The binder covered a patch of the target, a DUF1905 domain-containing protein, where beta strands met their adjoining loops. Aromatic side chains lay there among small polar residues and a few charged ones, giving a surface of mixed character.

Target sequence: MLDETFRAKVWTQESTGAWHFVTLPANLSKRIRTLTAGQLKPFGSFRVKARTGLTRWETSLFHDSKRDAFLLPVKADVRRKEKIKIGDAIEVSVSFDLPG

The binder was a nanobody (VHH) with this starting sequence: QVQLQESGGGTVQPGGSLKLSCSAAPEIASSLKSMGWFRQAPGQEREFVAGIYLEPLLTYYADSVKGRFTISRDNAMNAVYLQMNSVKAEDTAVYYCAAGRGYGNVYNPKKWDYWGQGTQVTVSS

The predicted pose of the binder on its target:
């Protein structure tokens, strides 16, 4: 079981305009890569539980090989409930069971 | 009805370049989350080459092609491309386009929902 809290700025990809992300810190991303290296290849994602403020959601955590970091989607309903905009720094918790 | 159409295969010299294309039929395009390329040489299992998530837009490569091949997408045409540079004899194979409605273990061919017919790439001097 991994359960970690971090702060990150919300950003978006221009190509779609819809998806918003936070990037996990480098040290946390390395730890997750190490813990999952034997069971996930670079082209992979896995389900996580996320929380910011009073809102919880389930989503996929994506490895971005270009950034060498993991990306967490911040869904539209989460952004609406928590009044999150591009550029905002938010505190986010992510949790998942370690792959067996 | 053809749901994925590959093109661009052929013969290329070692060290040369070739570009493969794959287009998705309109009736499946809106459901897709991922597209990718696999290849199969005679007597071998089909192996992952490159993949792209359509949203978020992220790219991934097998170690054997990293730095030599580039996967890209044309959003307007529901198409993906595989630019093959610095090709080697071991790149000789039938290349298959694949598309999927989900995310997951892309190395497992059973996780892909649609497959093209395949296009031959032959690297010979």
């Amino acid at each position: 079981m991994l359960d970690e809290t971090f702060r990150a700025k919300v950003w978006t990809q221009e190509s779609t305009g819809a998806w918003h992300f936070v990037t996990l810190p480098a040290n946390l991303s390395k730890r997750i890569r190490t813990l999952t290296a034997g069971q996930l290849k670079p082209f992979g994602s896995f389900r996580v539980k996320a929380r910011t403020g009073l809102t919880r959601w389930e989503t996929s955590l994506f490895h971005d090989s270009k950034r060498d970091a993991f990306l967490l989607p911040v869904k539209a309903d989460v952004r609406r409930k928590e009044k999150i905009k591009i550029g905002d720094a938010i505190e986010v918790s992510v949790s998942f069971d370690l792959p067996g | 009805q053809v749901q994925l159409q590959e093109s661009g295969g052929g013969t290329v010299q070692p060290g040369g370049s070739l570009k493969l294309s794959c287009s998705a039929a309109p009736e499946i395009a809106s459901s897709l989350k991922s597209m990718g390329w696999f290849r199969q040489a005679p007597g071998q299992e089909r192996e992952f080459v490159a993949g792209i998530y359509l949203e978020p837009l992220l790219t991934y490569y097998a170690d054997s092609v990293k730095g030599r091949f580039t996967i890209s997408r044309d959003n307007a045409m529901n198409a993906v491309y595989l630019q093959m540079n610095s090709v080697k004899a071991e790149d000789t194979a039938v290349y298959y386009c694949a598309a999927g409605r989900g995310y997951g273990n892309v190395y497992n061919p059973k996780k892909w929902d649609y497959w093209g017919q395949g296009t031959q790439v032959t690297v010979s001097s």

Nothing was measured at the bench, and every structure and outcome here was computed. Residues were numbered sequentially along each chain, without an antibody numbering scheme. Each trial edited the baseline, meaning the best design so far, and was compared with it. The starting design served as the first baseline.

Trial 1 changed S to G at position 34 in the binder's CDR1 and L to G at position 58 in CDR2, and it ranked lower. Both edits removed a side chain and gave the backbone more freedom. Neither this variant nor the baseline could be placed reliably on the target, so no particular contact explained the drop.

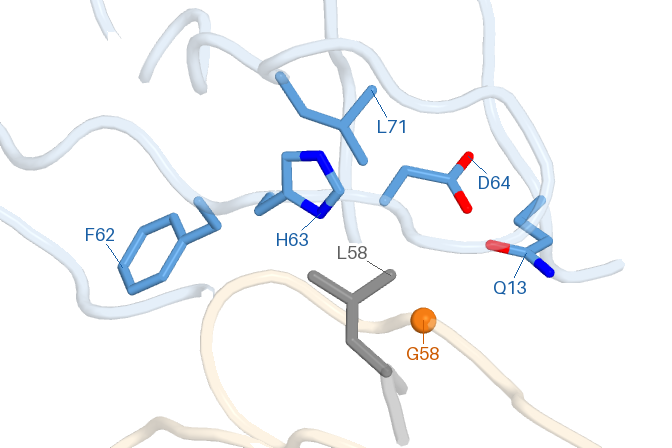
L to G at binder position 58, with the old side chain in gray, the new residue in orange and target residues, including F62, H63 and D64, in blue. Throughout, dashed lines are the polar contacts of just the one model drawn; only those that persist from model to model count as bonds in the text.

Trial 2 combined L to N at position 57 in CDR2 with Y to Q at position 103 in CDR3, and predicted binding was weaker. Polar amides replaced an aliphatic chain and an aromatic ring. The loss of nonpolar surface may have mattered, although the binder's placement was too uncertain to confirm it.

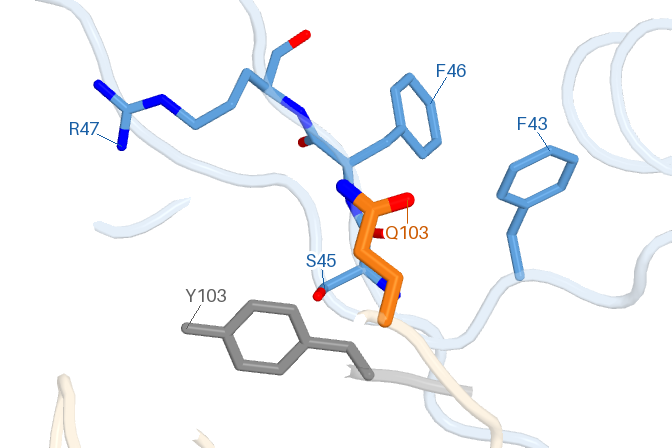
Y to Q at position 103 near target F43, S45, F46 and R47, with the old binder laid onto the new pose.

In trial 3, P to V at position 56 and L to N at position 58 made the binder less likely to bind, by the model. CDR2 lost both the backbone restraint of proline and a hydrophobic leucine. With no dependable pose, neither loss could be tied to the interface.

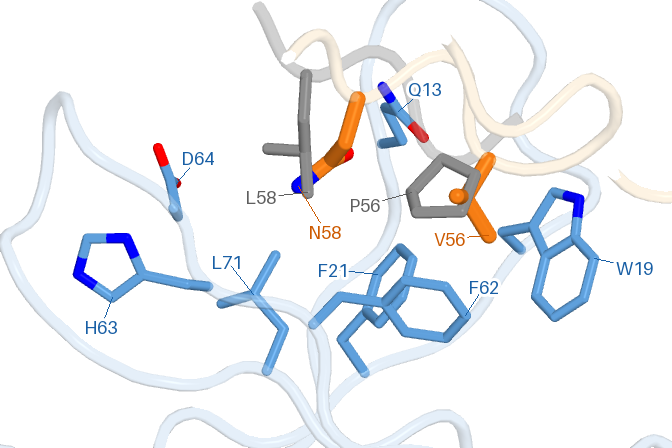
P to V at position 56 and L to N at position 58, near target W19, F21, F62 and D64.

Trial 4 paired L to G at position 57 with W to Y at position 112 in CDR3, a combination predicted to be deleterious. One edit deleted a side chain and the other shrank an aromatic ring system. The docking remained unresolved and offered no explanation.

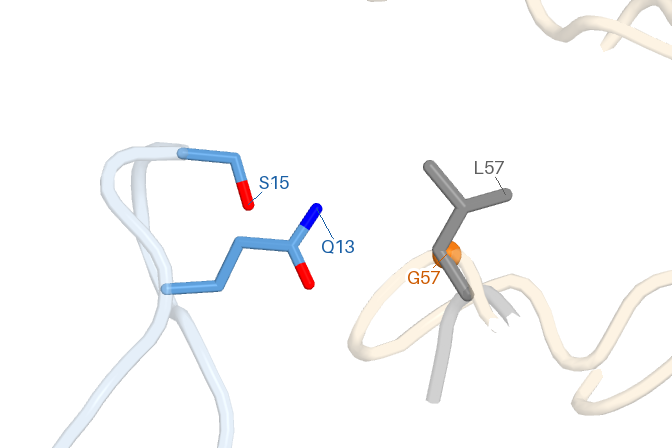
L to G at position 57, with target Q13 and S15.

With L to G at position 58 and G to N at position 104, the modelled interaction got weaker in trial 5. These edits would tend to loosen CDR2 and restrict CDR3, but again no trustworthy pose emerged. Every variant lacking binder L58 had now fared worse, though always with a second edit that could have been responsible.

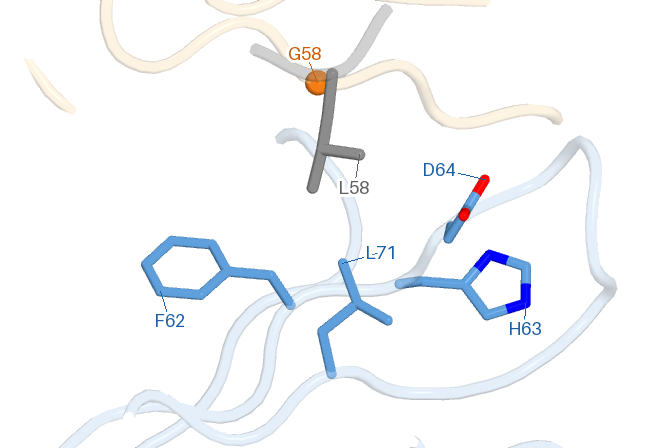
L to G at position 58, beside target F62, H63, D64 and L71.

Trial 6 changed E to H at position 55 and T to L at position 59, and it ranked below the baseline. CDR2 gave up a negative charge and traded a small hydroxyl-bearing residue for a larger hydrophobic one. The binder's position was still in doubt, leaving the cause open.

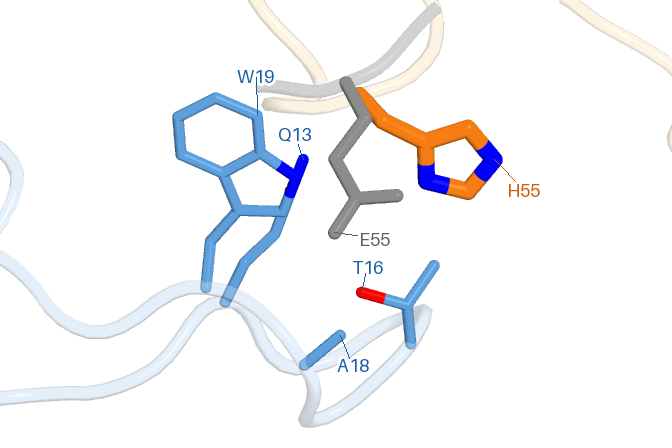
E to H at position 55, with target Q13, T16, A18 and W19.

Trial 7 introduced Y to A at position 53 and Y to N at position 60, which weakened predicted binding. Tyrosine offers both a broad packing face and a hydrogen-bonding hydroxyl, and CDR2 lost two such side chains at once. Neither complex was defined well enough to show what that cost at the interface.

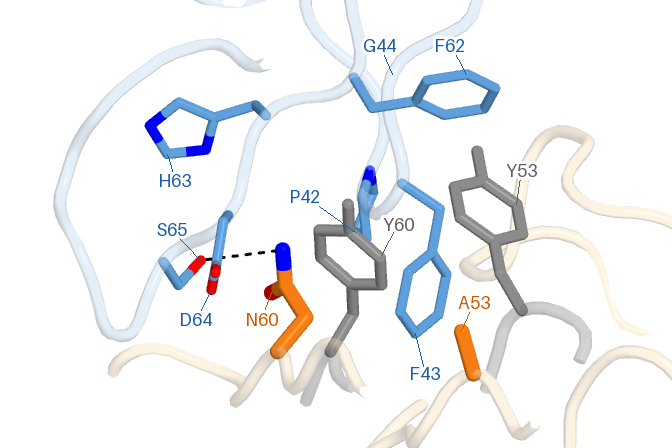
Y to A at position 53 and Y to N at position 60, near target F43, G44, F62 and H63.

Trial 8 made a single edit, P to Q at position 56, and it was predicted to be deleterious. Exchanging a rigid ring for a flexible polar chain may have loosened CDR2 in this background, but there were no reliable contacts to consult. The starting design remained the baseline.

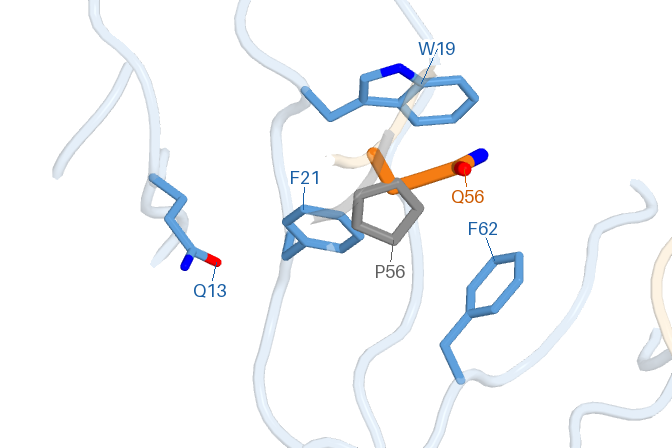
P to Q at position 56, with target Q13, W19, F21 and F62.

Trial 9 changed Y to Q at position 107 in CDR3, and the design ranked far higher. The binder now adopted a credible pose, with its Q107 resting against target F43. Glutamine is slimmer and more flexible than tyrosine, so it plausibly let CDR3 settle against this target loop. The gain belonged to this edit alone, and the variant became the baseline.

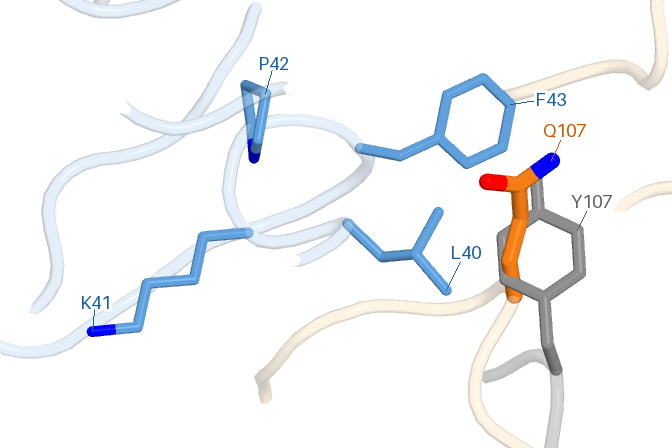
Y to Q at position 107, beside target L40, K41, P42 and F43.

In trial 10, P to V at position 56 together with Y to G at position 60 was predicted to be about neutral. Valine kept proline's contacts with target W19, F21 and F62, as suited another small nonpolar residue. Binder Y60 had lain against target F43, G44 and H63 and hydrogen bonded to the H63 backbone, whereas glycine only grazed P42, F43 and S65.

The binder also shifted. Its S34 and Y53 gained contact with target F43 and its framework F48 met P42, while Y53 lost its packing and hydrogen bonds with target S45. The new contacts may have offset the losses. Neither edit was kept.

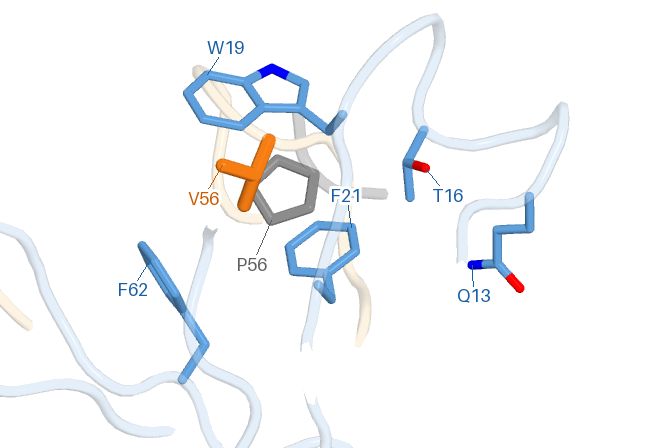
P to V at position 56, near target W19, F21 and F62.

Trial 11 changed Y to W at position 60 and Y to S at position 103, and predicted binding was far weaker. The binder no longer had a reliable placement. Tryptophan is bulkier than tyrosine and lacks its hydroxyl, so it may not have reproduced the bond to the target H63 backbone. Serine was probably too small to replace the ring of binder Y103 against target F62. Either edit could have caused the fall.

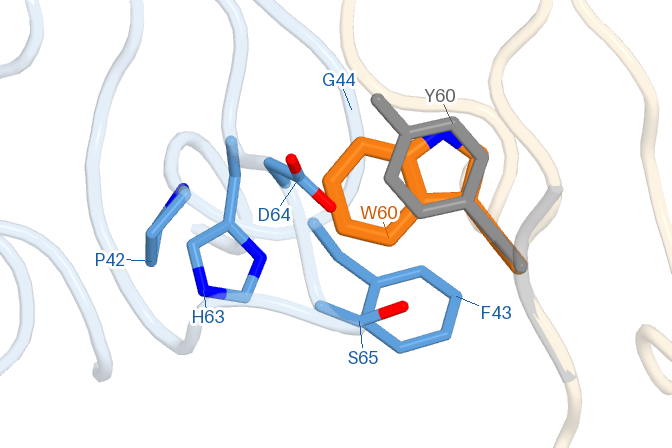
Y to W at position 60 near target F43, G44 and H63, with the variant laid onto the earlier design's pose.

Trial 12, V to F at position 106 with Q to H at position 107, ranked lower. Binder V106 had packed against target F43 and shared a backbone-to-backbone hydrogen bond with it, but phenylalanine made no consistent contact. Histidine still met F43. Elsewhere, binder Y53 lost its packing on target S45 and its bond to that residue's backbone, and Y60 lost contact with target G44. Added bulk in CDR3 may therefore have disturbed the seating of CDR2 as well.

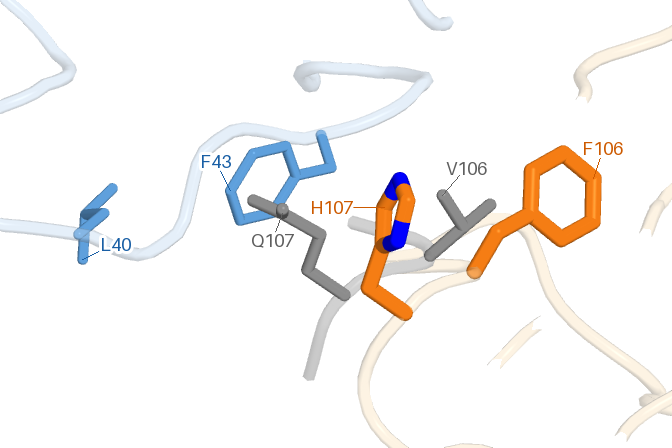
V to F at position 106 and Q to H at position 107, with target L40 and F43.

Trial 13 made only Y to L at position 60, and the modelled interaction got much weaker. The defined pose was lost. Leucine retained hydrophobic character but lacked the flat ring that had met target F43, G44 and H63, and its side chain could not hydrogen bond to the H63 backbone. Since glycine had been tolerated in trial 10, one possible reading was that leucine neither replaced tyrosine nor allowed the shift seen in that double variant.

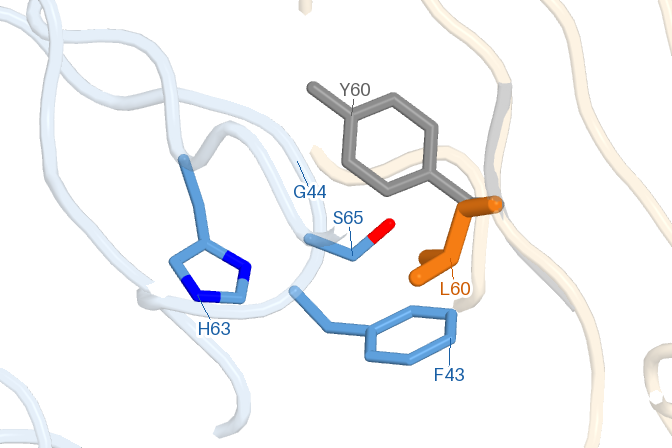
Y to L at position 60 near target F43, G44, H63 and S65, with the variant laid onto the earlier design's pose.

Trial 14 combined P to Q at position 56 with N to W at position 105, and the result was more likely to bind, by the model. Binder N105 had touched target L40 and hydrogen bonded to its backbone. Tryptophan instead lay against target T36, F43 and F46, a largely aromatic patch suited to a broad ring. Binder Q56 kept proline's contacts with target W19 and F62, though not F21, and its backbone bonded to Q13. Meanwhile, the backbones of binder L57 and T59 lost their bonds to target Q13 and S65, respectively.

Tryptophan was the tempting explanation, because the edit at position 56 had ranked lower alone in trial 8. That trial used a different baseline, however, so the credit could not be divided. Both edits were carried forward.

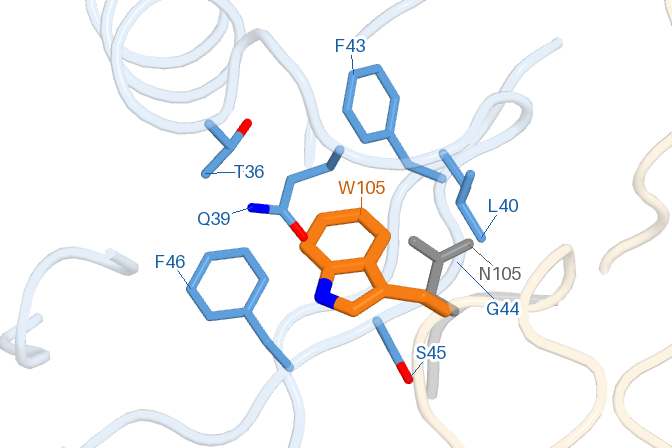
N to W at position 105, near target T36, L40, F43 and F46.

In trial 15, G to K at position 102 and K to L at position 111 were together predicted to be beneficial. Neither CDR3 position made steady contact with the target before or after, so the contacts did not explain the gain. Replacing a glycine and relocating a positive charge might have altered the loop's preferred shape. Both edits joined the baseline.

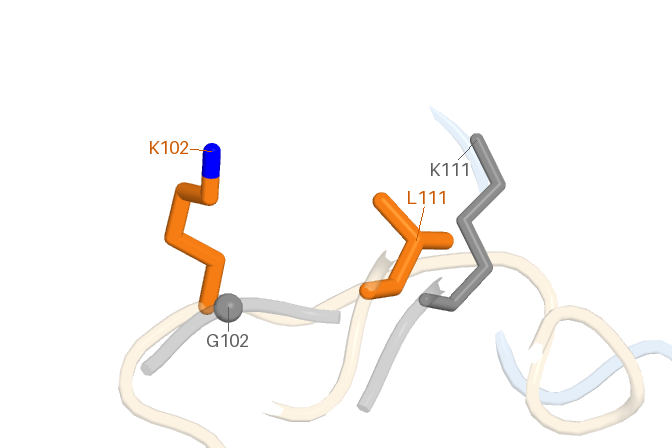
G to K at position 102 and K to L at position 111, with no target residue close enough to be drawn.

Trial 16 changed Y to T at position 53 and L to G at position 57, and it ranked far lower. The model could no longer settle on a pose. Binder Y53 had packed against target G44, S45 and F62 and hydrogen bonded to both the backbone and side chain of S45, a reach that the much shorter threonine was unlikely to match. Binder L57 had only brushed target S15. That made position 53 the likelier cause, although glycine could also have loosened CDR2.

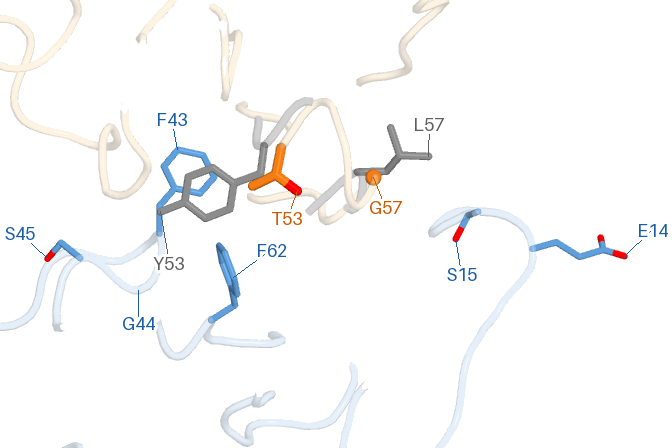
Y to T at position 53 and L to G at position 57, near target S15, G44, S45 and F62.

With Y to D at position 60 and Y to L at position 103, trial 17 was far less likely to bind, by the model. Its placement became uncertain too. In this baseline, binder Y60 had met target P42, G44 and H63 and bonded to the H63 backbone. Aspartate put a short, charged group in place of that ring, and leucine removed the aromatic partner that binder Y103 had given target F62. Their effects were not separated, and both edits were discarded.

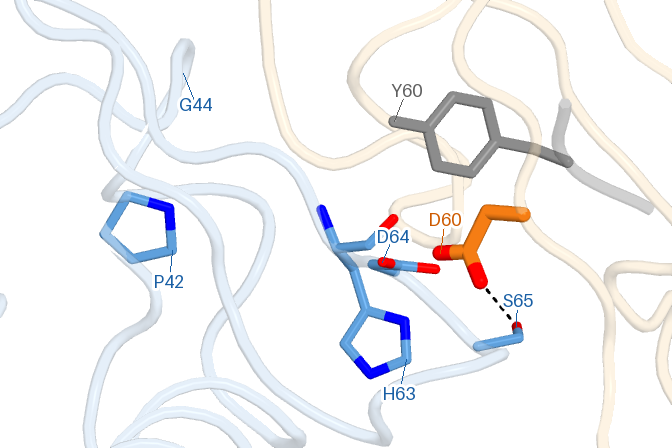
Y to D at position 60, with target P42, G44, H63, D64 and S65.

The best design overall came from trial 15 and ranked far higher than the start, with a moderately confident predicted interface. It carried P to Q at position 56, G to K at position 102, N to W at position 105, Y to Q at position 107 and K to L at position 111.

Final sequence: QVQLQESGGGTVQPGGSLKLSCSAAPEIASSLKSMGWFRQAPGQEREFVAGIYLEQLLTYYADSVKGRFTISRDNAMNAVYLQMNSVKAEDTAVYYCAAGRKYGWVQNPKLWDYWGQGTQVTVSS

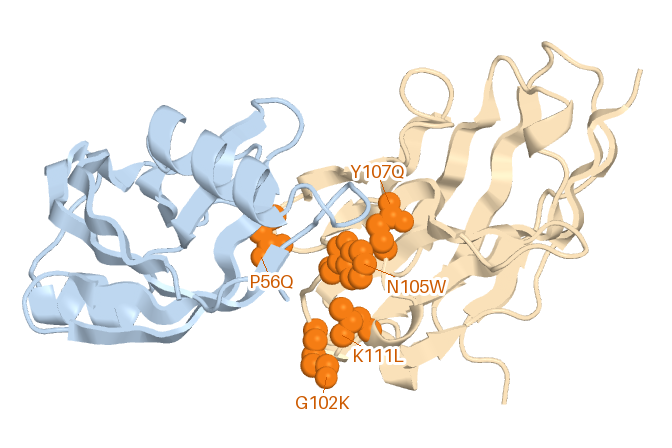
The whole final complex, with the target in pale blue, the binder in pale orange and side chains that differ from the start as orange spheres.

The predictions favored a binder whose CDR3 followed the target from L40 to S45 and engaged its backbone. In the final complex, binder G104 and V106 made backbone-to-backbone hydrogen bonds with target S45 and F43, respectively. Binder W105 lay against F43, while V106 and framework F48 met P42. Binder Q107, the clearest single gain, now packed along target L40, K41 and P42 and bonded to the K41 backbone. The favored pattern was thus glycine at 104, a broad aromatic at 105, a compact hydrophobic residue at 106 and a slender polar one at 107, although only the last was tested alone.

The model also favored tyrosines at binder positions 53 and 60, which combined ring packing with hydrogen bonds to target S45 and H63. Around them, the target's aromatic cluster was covered by binder E55 on W19, Q56 on W19, F21 and F62, and the hydrophobic L58 and Y103 on F62. Binder K102 and L111 were favored as a pair despite making no steady contact.

The predictions argued most directly against tyrosine at 107 and leucine at 60. Paired edits also cautioned against tryptophan or aspartate at 60, shortening Y53, replacing L57, L58 or Y103, and putting rings at 106 and 107 together. Loss of Y60 was tolerated only with glycine, alongside a second edit and a shifted pose, and it brought no predicted gain.